The target is a fungal cupin-domain protein, annotated as an (S)-ureidoglycine aminohydrolase. Its site is an exposed stretch of β-strand with neighbouring loops, mixing nonpolar and charged side chains.

Target sequence: MSNLVPLTIVKGAGFEHIPLPNGENATVADFHTTRTKTSDGPTHVTSGFYKIVAGPARPAHYTFEEAKYVLQGQVDILDEATGVTHHLVPGDYAFFPVNSKVQFSTKSEGFAFYVVTRPVKTPHPNLQGREEDVTKPKSRL

Starting binder, a 94-residue minibinder: GESIFERMLREFREKVKNASPEEKREIRKEFRRRLQEVVASASDDDIDKEEVLELLDELLYDSEEFIVRSYSTPSMISITVTALDGEKFRVRLR

Co-folded model of the target and the binder:
């Protein structure tokens, strides 16, 4: 028996309070991150919860992969590659490949679990908008 | 010019370069406190969020003893770090 690695367990994670300050319509809440051990070029696996309420559509351009699973409410996703808006409800799953371009919205509220291949960081593409990403030469690793 | 966060990162790296494990723990504690103070005293517009996050990544890099929560909205980031010894450390970015 060589090395045993314990699990990370967060009981009740989906019930933790996630702040949504007045005037904001979305929060990305990263709960855990780790560096991968399974690739020649390690990256991060980060997971957490996405909370959105009615408000401006949130455009995003993915430079990482995301899997998102809707837990409550409705999350609407315009897929710019097809022009189709997908109306996701609890139990629905979406995968966002690198280079996908989407817009997130909801008429009411939405709550989803996600896993992404990025470290914890800011600015977050799903919140900041694509114009800021294009004009931001100071981005660091 | 070098920002305050870039200077802090450089100073941190120099201090931990040859530090013992016990010394590294104390250096990390010191720099977490300093980062908290700088962020609390700075104008929100003067804070480069990516630099703060890079510094936090370095302060947590070779430790598996922290719980991290990062909440991001269109206008802010709030990061809470809880050490296994119960020490809380909080940085709020906007």
């Amino acid at each position: 028996m060589s090395n045993l690695v314990p699990l990370t367990i967060v009981k009740g994670a989906g019930f933790e309070h996630i702040p949504l300050p007045n005037g904001e319509n979305a929060t990305v809440a990263d709960f855990h991150t780790t560096r991968t051990k399974t690739s020649d070029g390690p990256t991060h696996v980060t997971s957490g919860f996405y909370k959105i309420v009615a408000g401006p559509a949130r455009p995003a351009h993915y430079t990482f992969e995301e899997a998102k699973y809707v837990l409550q409410g409705q999350v609407d996703i315009l897929d710019e590659a097809t022009g189709v808006t997908h109306h996701l409800v609890p139990g629905d799953y979406a995968f966002f490949p690198v280079n996908s371009k989407v817009q997130f919205s909801t008429k009411s509220e939405g709550f989803a679990f996600y896993v992404v291949t990025r470290p914890v960081k800011t600015p977050h593409p799903n919140l900041q908008g694509r114009e800021e990403d294009v004009t931001k030469p100071k981005s660091r690793l | 010019g070098e920002s305050i966060f870039e200077r802090m990162l450089r100073e941190f790296r120099e201090k931990v370069k040859n530090a013992s494990p016990e010394e590294k723990r104390e250096i990390r504690k010191e720099f977490r406190r300093r980062l908290q103070e700088v962020v609390a005293s700075a104008s929100d517009d003067d804070i480069d969020k990516e630099e703060v996050l890079e510094l936090l990544d370095e302060l947590l890099y070779d430790s598996e003893e922290f719980i991290v929560r990062s909440y991001s909205t269109p206008s802010m980031i709030s990061i809470t770090v809880t050490a296994l010894d119960g020490e809380k450390f909080r940085v709020r970015l906007r």

All structures and binding effects here are predicted rather than measured, and may be mistaken. The binder's first strand pairs with the target's, S70 and S72 making backbone hydrogen bonds to target D30 and V28, while its third helix lies against target K121 and T122. Each variant carries substitutions in the template, the best binder so far.

In L53->E + E54->L + Y61->L, helix residue L53 originally rests on target K121 and T122, its neighbour E54 has no lasting partner, and loop residue Y61 leans on target R35. Predicted binding is weaker than the template's. No reliable pose emerges. Burying a carboxylate in place of leucine may be costly, but the substitutions cannot be separated.

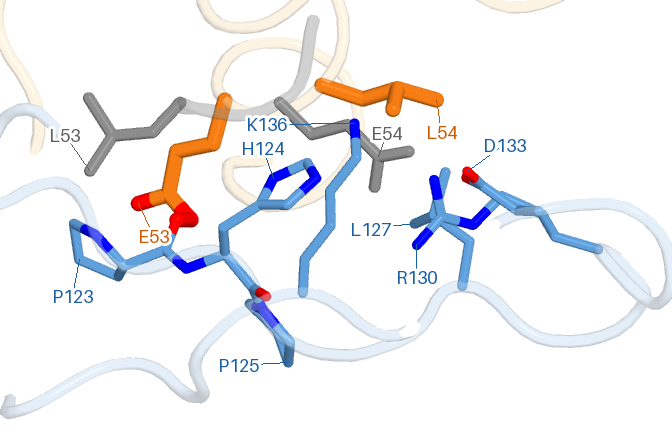
L53->E and E54->L near target P123, H124 and P125, with old side chains gray, new ones orange and target residues blue. Dashes in these pictures mark polar contacts in a single prediction; the discussion ignores those that don't recur across predictions.

V68->M lengthens a first-strand residue that only grazes target D30 and F31. The computed verdict is an equivalent binder. Methionine reaches target V120, but this nonpolar contact brings no evident gain, and the template stays.

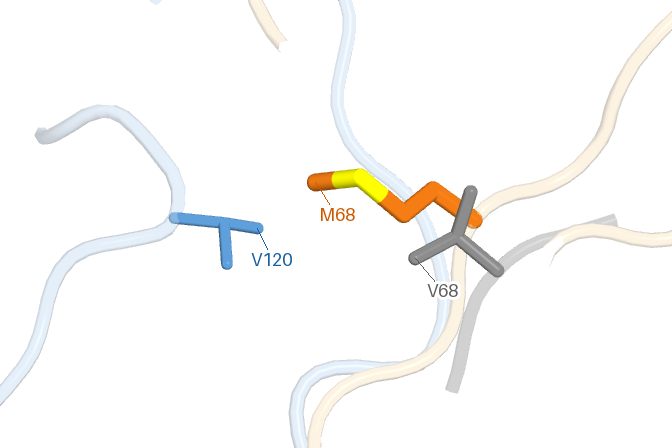
V68->M beside target V120.

R69->E + T73->Y + P74->K alters the first strand and the loop after it. R69 forms a salt bridge with target E16, hydrogen-bonds to the backbone of target F31 and lies against that residue. T73 touches target P21, E24 and T27, and P74 touches target E24 and L127. The calculations indicate that the combination disfavors complex formation. No dependable pose is found, and repulsion between E69 and target E16 is one plausible cause.

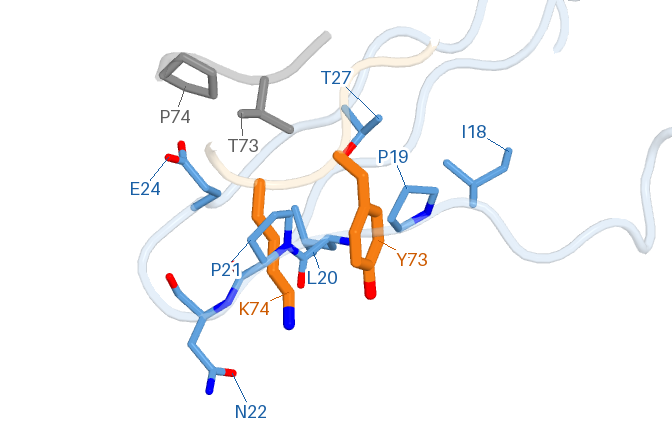
T73->Y and P74->K overlaid on the template's pose, near target P21, E24 and T27.

E50->S + T73->I + M76->V replaces a helix glutamate that brushes target T122, along with the threonine and second-strand methionine that both meet target P21. Modelled binding falls below the template's. The pose is uncertain, perhaps because the new side chains fit less well around that proline.

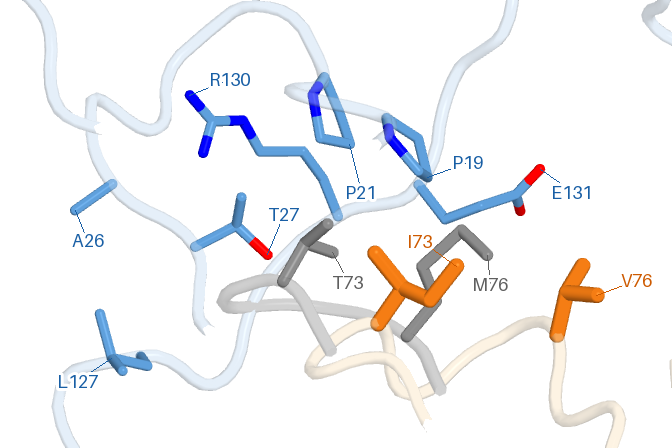
T73->I and M76->V near target P21, A26 and T27.

In K49->Y + E54->D + S70->I, the old lysine rests on target T122, the glutamate is unengaged, and the serine pairs with target D30. The variant is predicted to be an equivalent binder and is set aside. D54 forms a salt bridge with target K121, while I70 keeps the backbone bond and reaches target V120. However, the pose shifts and binder positions 49, 53 and 77 leave target T122, so gains may offset losses.

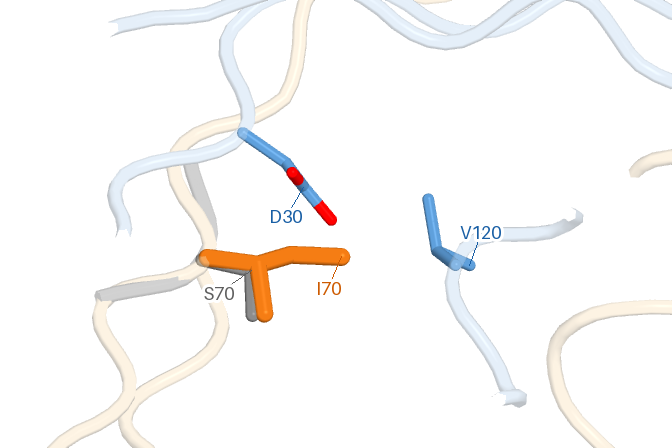
S70->I with target D30 and V120.

P74->I + M76->Q + T80->V changes the loop proline against target E24 and L127, the methionine on target P21, and a second-strand threonine with no regular contact. The calculations favor this complex, and the variant becomes the template. The backbone of I74 hydrogen-bonds to target E24 and Q128, and the residue also touches target R58. Q76 stays on target P21, V80 remains unengaged, and binder T73 gains a hydrogen bond to target E24. Removing proline frees a backbone NH, which may help, although no substitution is tested alone.

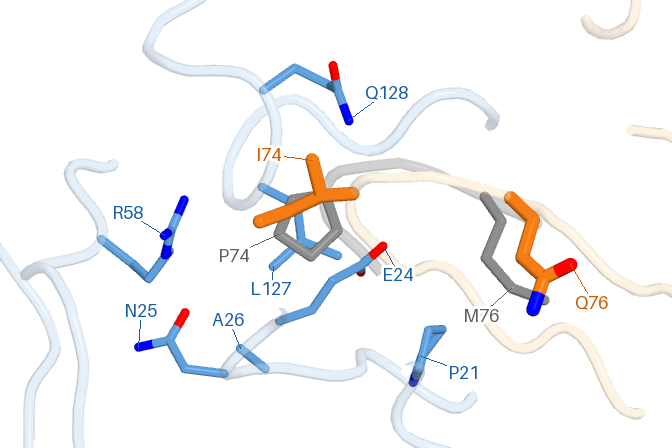
P74->I and M76->Q among target P21, E24, R58 and Q128.

E50->D shortens the acid that skims target T122. Predicted binding is level with the template's, which is retained. Aspartate has no persistent partner, suggesting that the original contact matters little.

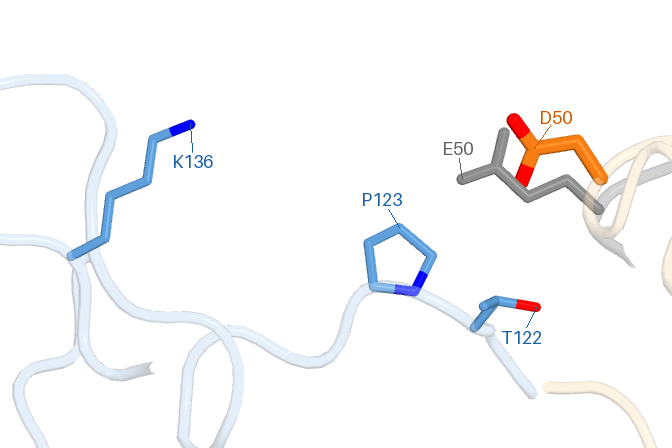
E50->D near target T122 and P123.

R69->V replaces the arginine that engages target E16 and F31. The computed verdict is a severely impaired binder, without a reliable pose. Valine suits a β-strand but offers no charge, reach or side-chain hydrogen bond donor, so arginine's polar interactions probably anchor this strand.

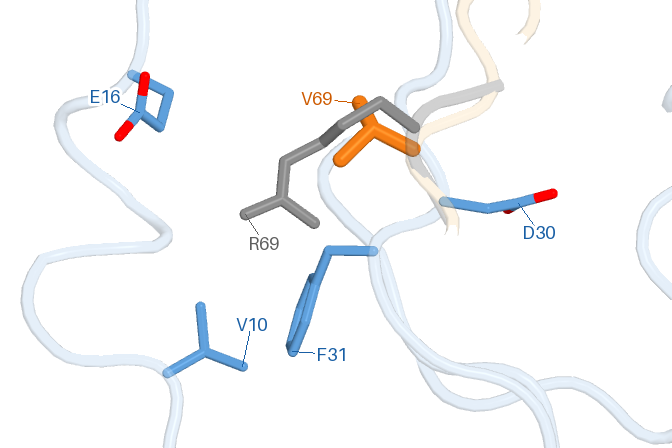
R69->V near target E16 and F31.

F66->V shrinks a first-strand residue lying on target T33. The calculations indicate that it strongly favors complex formation, and it enters the template. V66 has no stable target contact, and binder D57 and I74 lose their packing against target H44 and E24 respectively. These contacts do not explain the gain; the smaller residue may let the strand settle better.

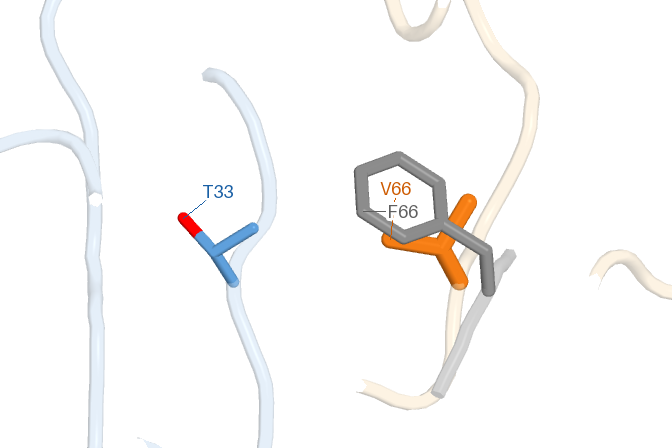
F66->V beside target T33.

In E50->D + E65->K + T73->S, E50 grazes target T122 and P123, loop residue E65 is free, and T73 touches target P21, E24 and T27, hydrogen-bonding to E24. Binding is predicted to be far weaker than the template's. D50 hydrogen-bonds to target T122 and K65 brushes target P6 and T8. S73 keeps its hydrogen bond but no longer packs against target E24 or T27. Since E50->D was neutral earlier, the missing methyl group or the charge reversal is the likelier cause.

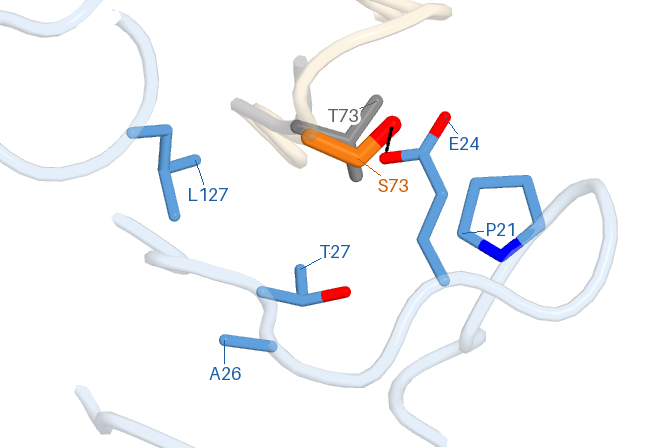
T73->S with target P21, E24 and T27.

V68->M is now tried on the current template, where valine still only skirts target D30 and F31. The prediction is a greatly impaired binder. No trustworthy pose appears, and contacts cannot say why. A substitution that is neutral in one background need not be so in another.

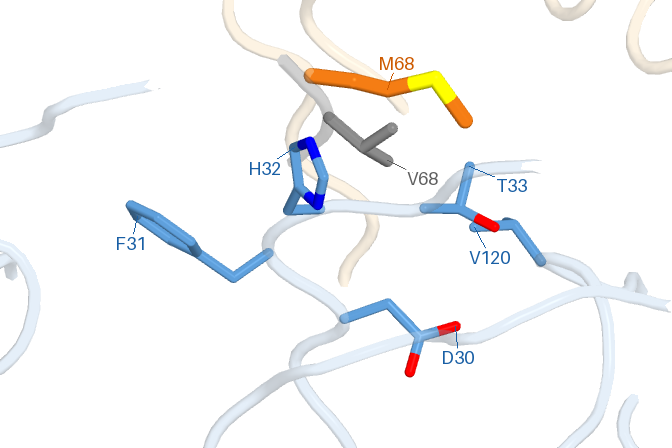
V68->M near target F31, H32 and V120.

R69->Y + T73->Q + I74->R replaces the partner of target E16, the threonine beside target P21 and T27, and an isoleucine that now touches target L127 and bonds through its backbone to target E24. The combination is computed to disfavor association strongly. The pose is unresolved, and losing the arginine's salt bridge could be reason enough.

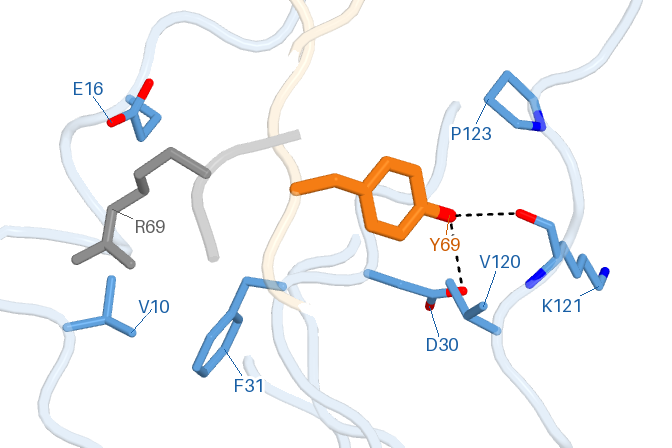
R69->Y near target E16, D30 and F31.

S63->N + E65->Q + V68->I changes two unengaged loop residues and the valine at the edge of target D30 and F31. Modelled binding is much weaker than the template's. Yet N63 hydrogen-bonds to target K37, Q65 hydrogen-bonds to target T8, and I68 pairs with the backbone of target F31 while touching target D30 through T33 and V120. The added contacts leave the loss unexplained.

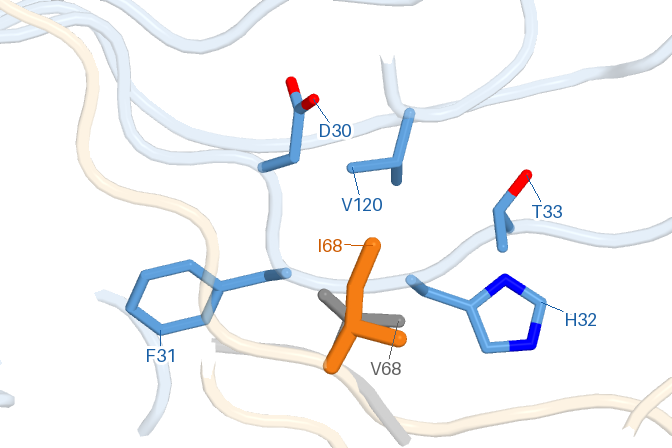
V68->I among target F31, H32, T33 and V120.

In S63->P + V66->I + T73->V, the serine and valine have no lasting target partners, whereas T73 hydrogen-bonds to target E24. The computed verdict is a badly impaired binder with no settled pose. Valine keeps threonine's shape without its hydroxyl, which may matter, but proline could also distort the loop.

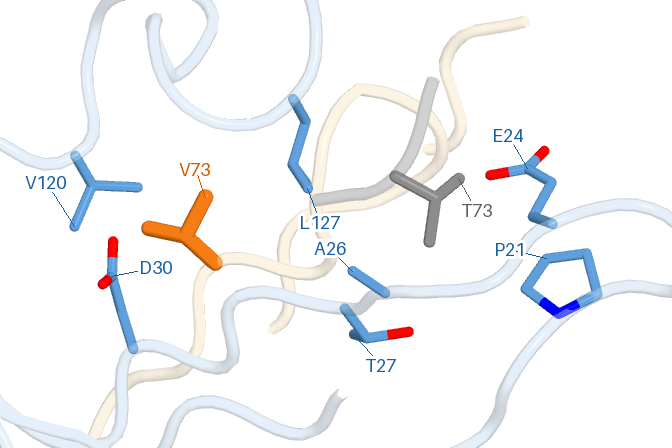
T73->V overlaid on the template's pose, near target P21, E24 and T27.

I67->E + R69->I + Y71->E alters alternating first-strand residues. I67 is unengaged, R69 meets target E16 and F31, and Y71 covers target I18, P19, T27 and A29. The calculations indicate that the set strongly disfavors complex formation. No credible pose remains, probably because a salt bridge is removed and a charge faces a largely nonpolar patch.

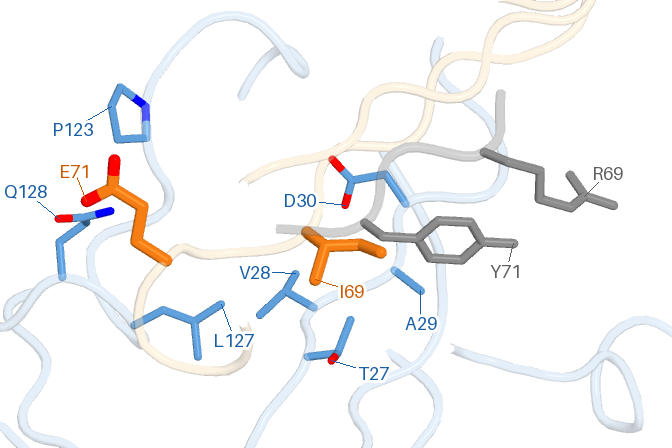
Y71->E and R69->I overlaid on the template's pose, near target T27, V28 and A29.

Y71->L changes only the tyrosine over target I18, P19, T27 and A29. Predicted binding is far below the template's, and the pose is indeterminate. Hydrophobicity alone seems insufficient here; the broad, flat ring probably covers the patch as leucine cannot.

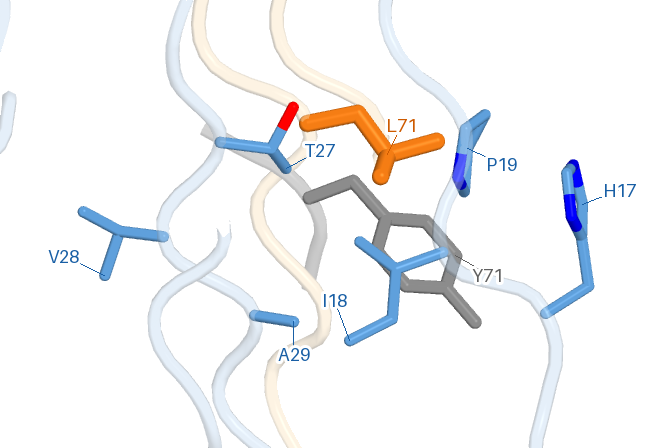
Y71->L overlaid on the template's pose, near target I18, P19 and A29.

I67->T + V68->M + A83->D combines the valine near target D30 and F31 with a residue in each strand that has no regular target contact. The predicted verdict is an improved binder, which becomes the template. M68 lies against target H32 and V120, while T67 and D83 remain unengaged. Because V68->M alone fares very poorly on the same background, one or both companions appear to matter, perhaps by changing how the binder's sheet sits.

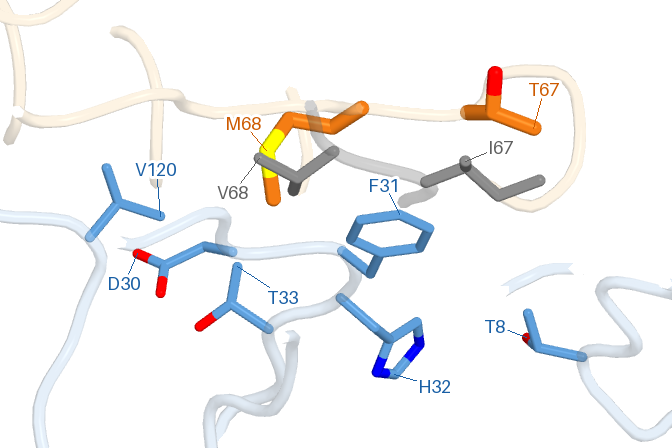
V68->M and I67->T near target T8, H32 and V120.

Y71->L is applied to this template, where the ring still spans target I18, P19, T27 and A29. The substitution is computed to disfavor the complex strongly. Again no reliable pose forms, supporting a need for the aromatic side chain in both backgrounds.

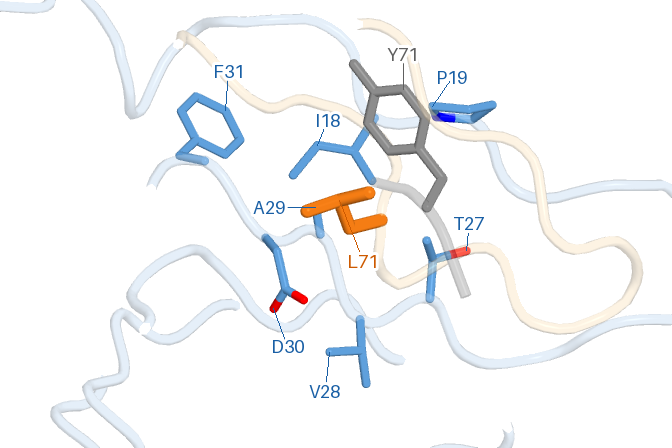
Y71->L overlaid on the template's pose, near target I18, P19, T27 and A29.

The best design carries F66->V + I67->T + V68->M + P74->I + M76->Q + T80->V + A83->D. It is predicted to bind far better than the starting binder, with a confidently modelled interface.

Final sequence: GESIFERMLREFREKVKNASPEEKREIRKEFRRRLQEVVASASDDDIDKEEVLELLDELLYDSEEVTMRSYSTISQISIVVTDLDGEKFRVRLR

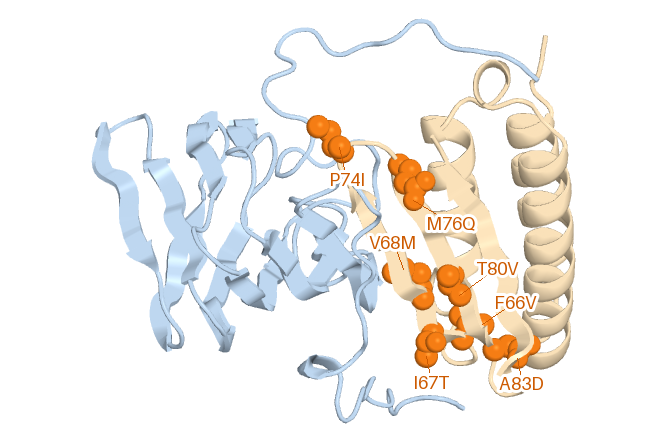
The final complex, with the target pale blue, the binder pale orange and side chains that differ from the start as orange spheres.

The predictions favor a binder strand that pairs with target V28 and D30 through positions 70 and 72. The best-supported side chains are arginine at 69, for target E16 and F31, and tyrosine at 71, for the patch around target I18 and P19. Threonine at 73 appears to suit target E24 and T27, although its replacements are only tested in combination. In the adjoining loop, the I74 backbone and S75 also hydrogen-bond to target E24. Valine is preferred to phenylalanine at 66, and methionine at 68 is favored only alongside T67 and D83. Elsewhere on the binder, L53 rests on target K121 and T122, while the acids D57 and E58 and the ring of Y61 meet target R35. The models argue against removing the charge at 69, giving up the ring at 71, or assuming that more contacts mean stronger binding.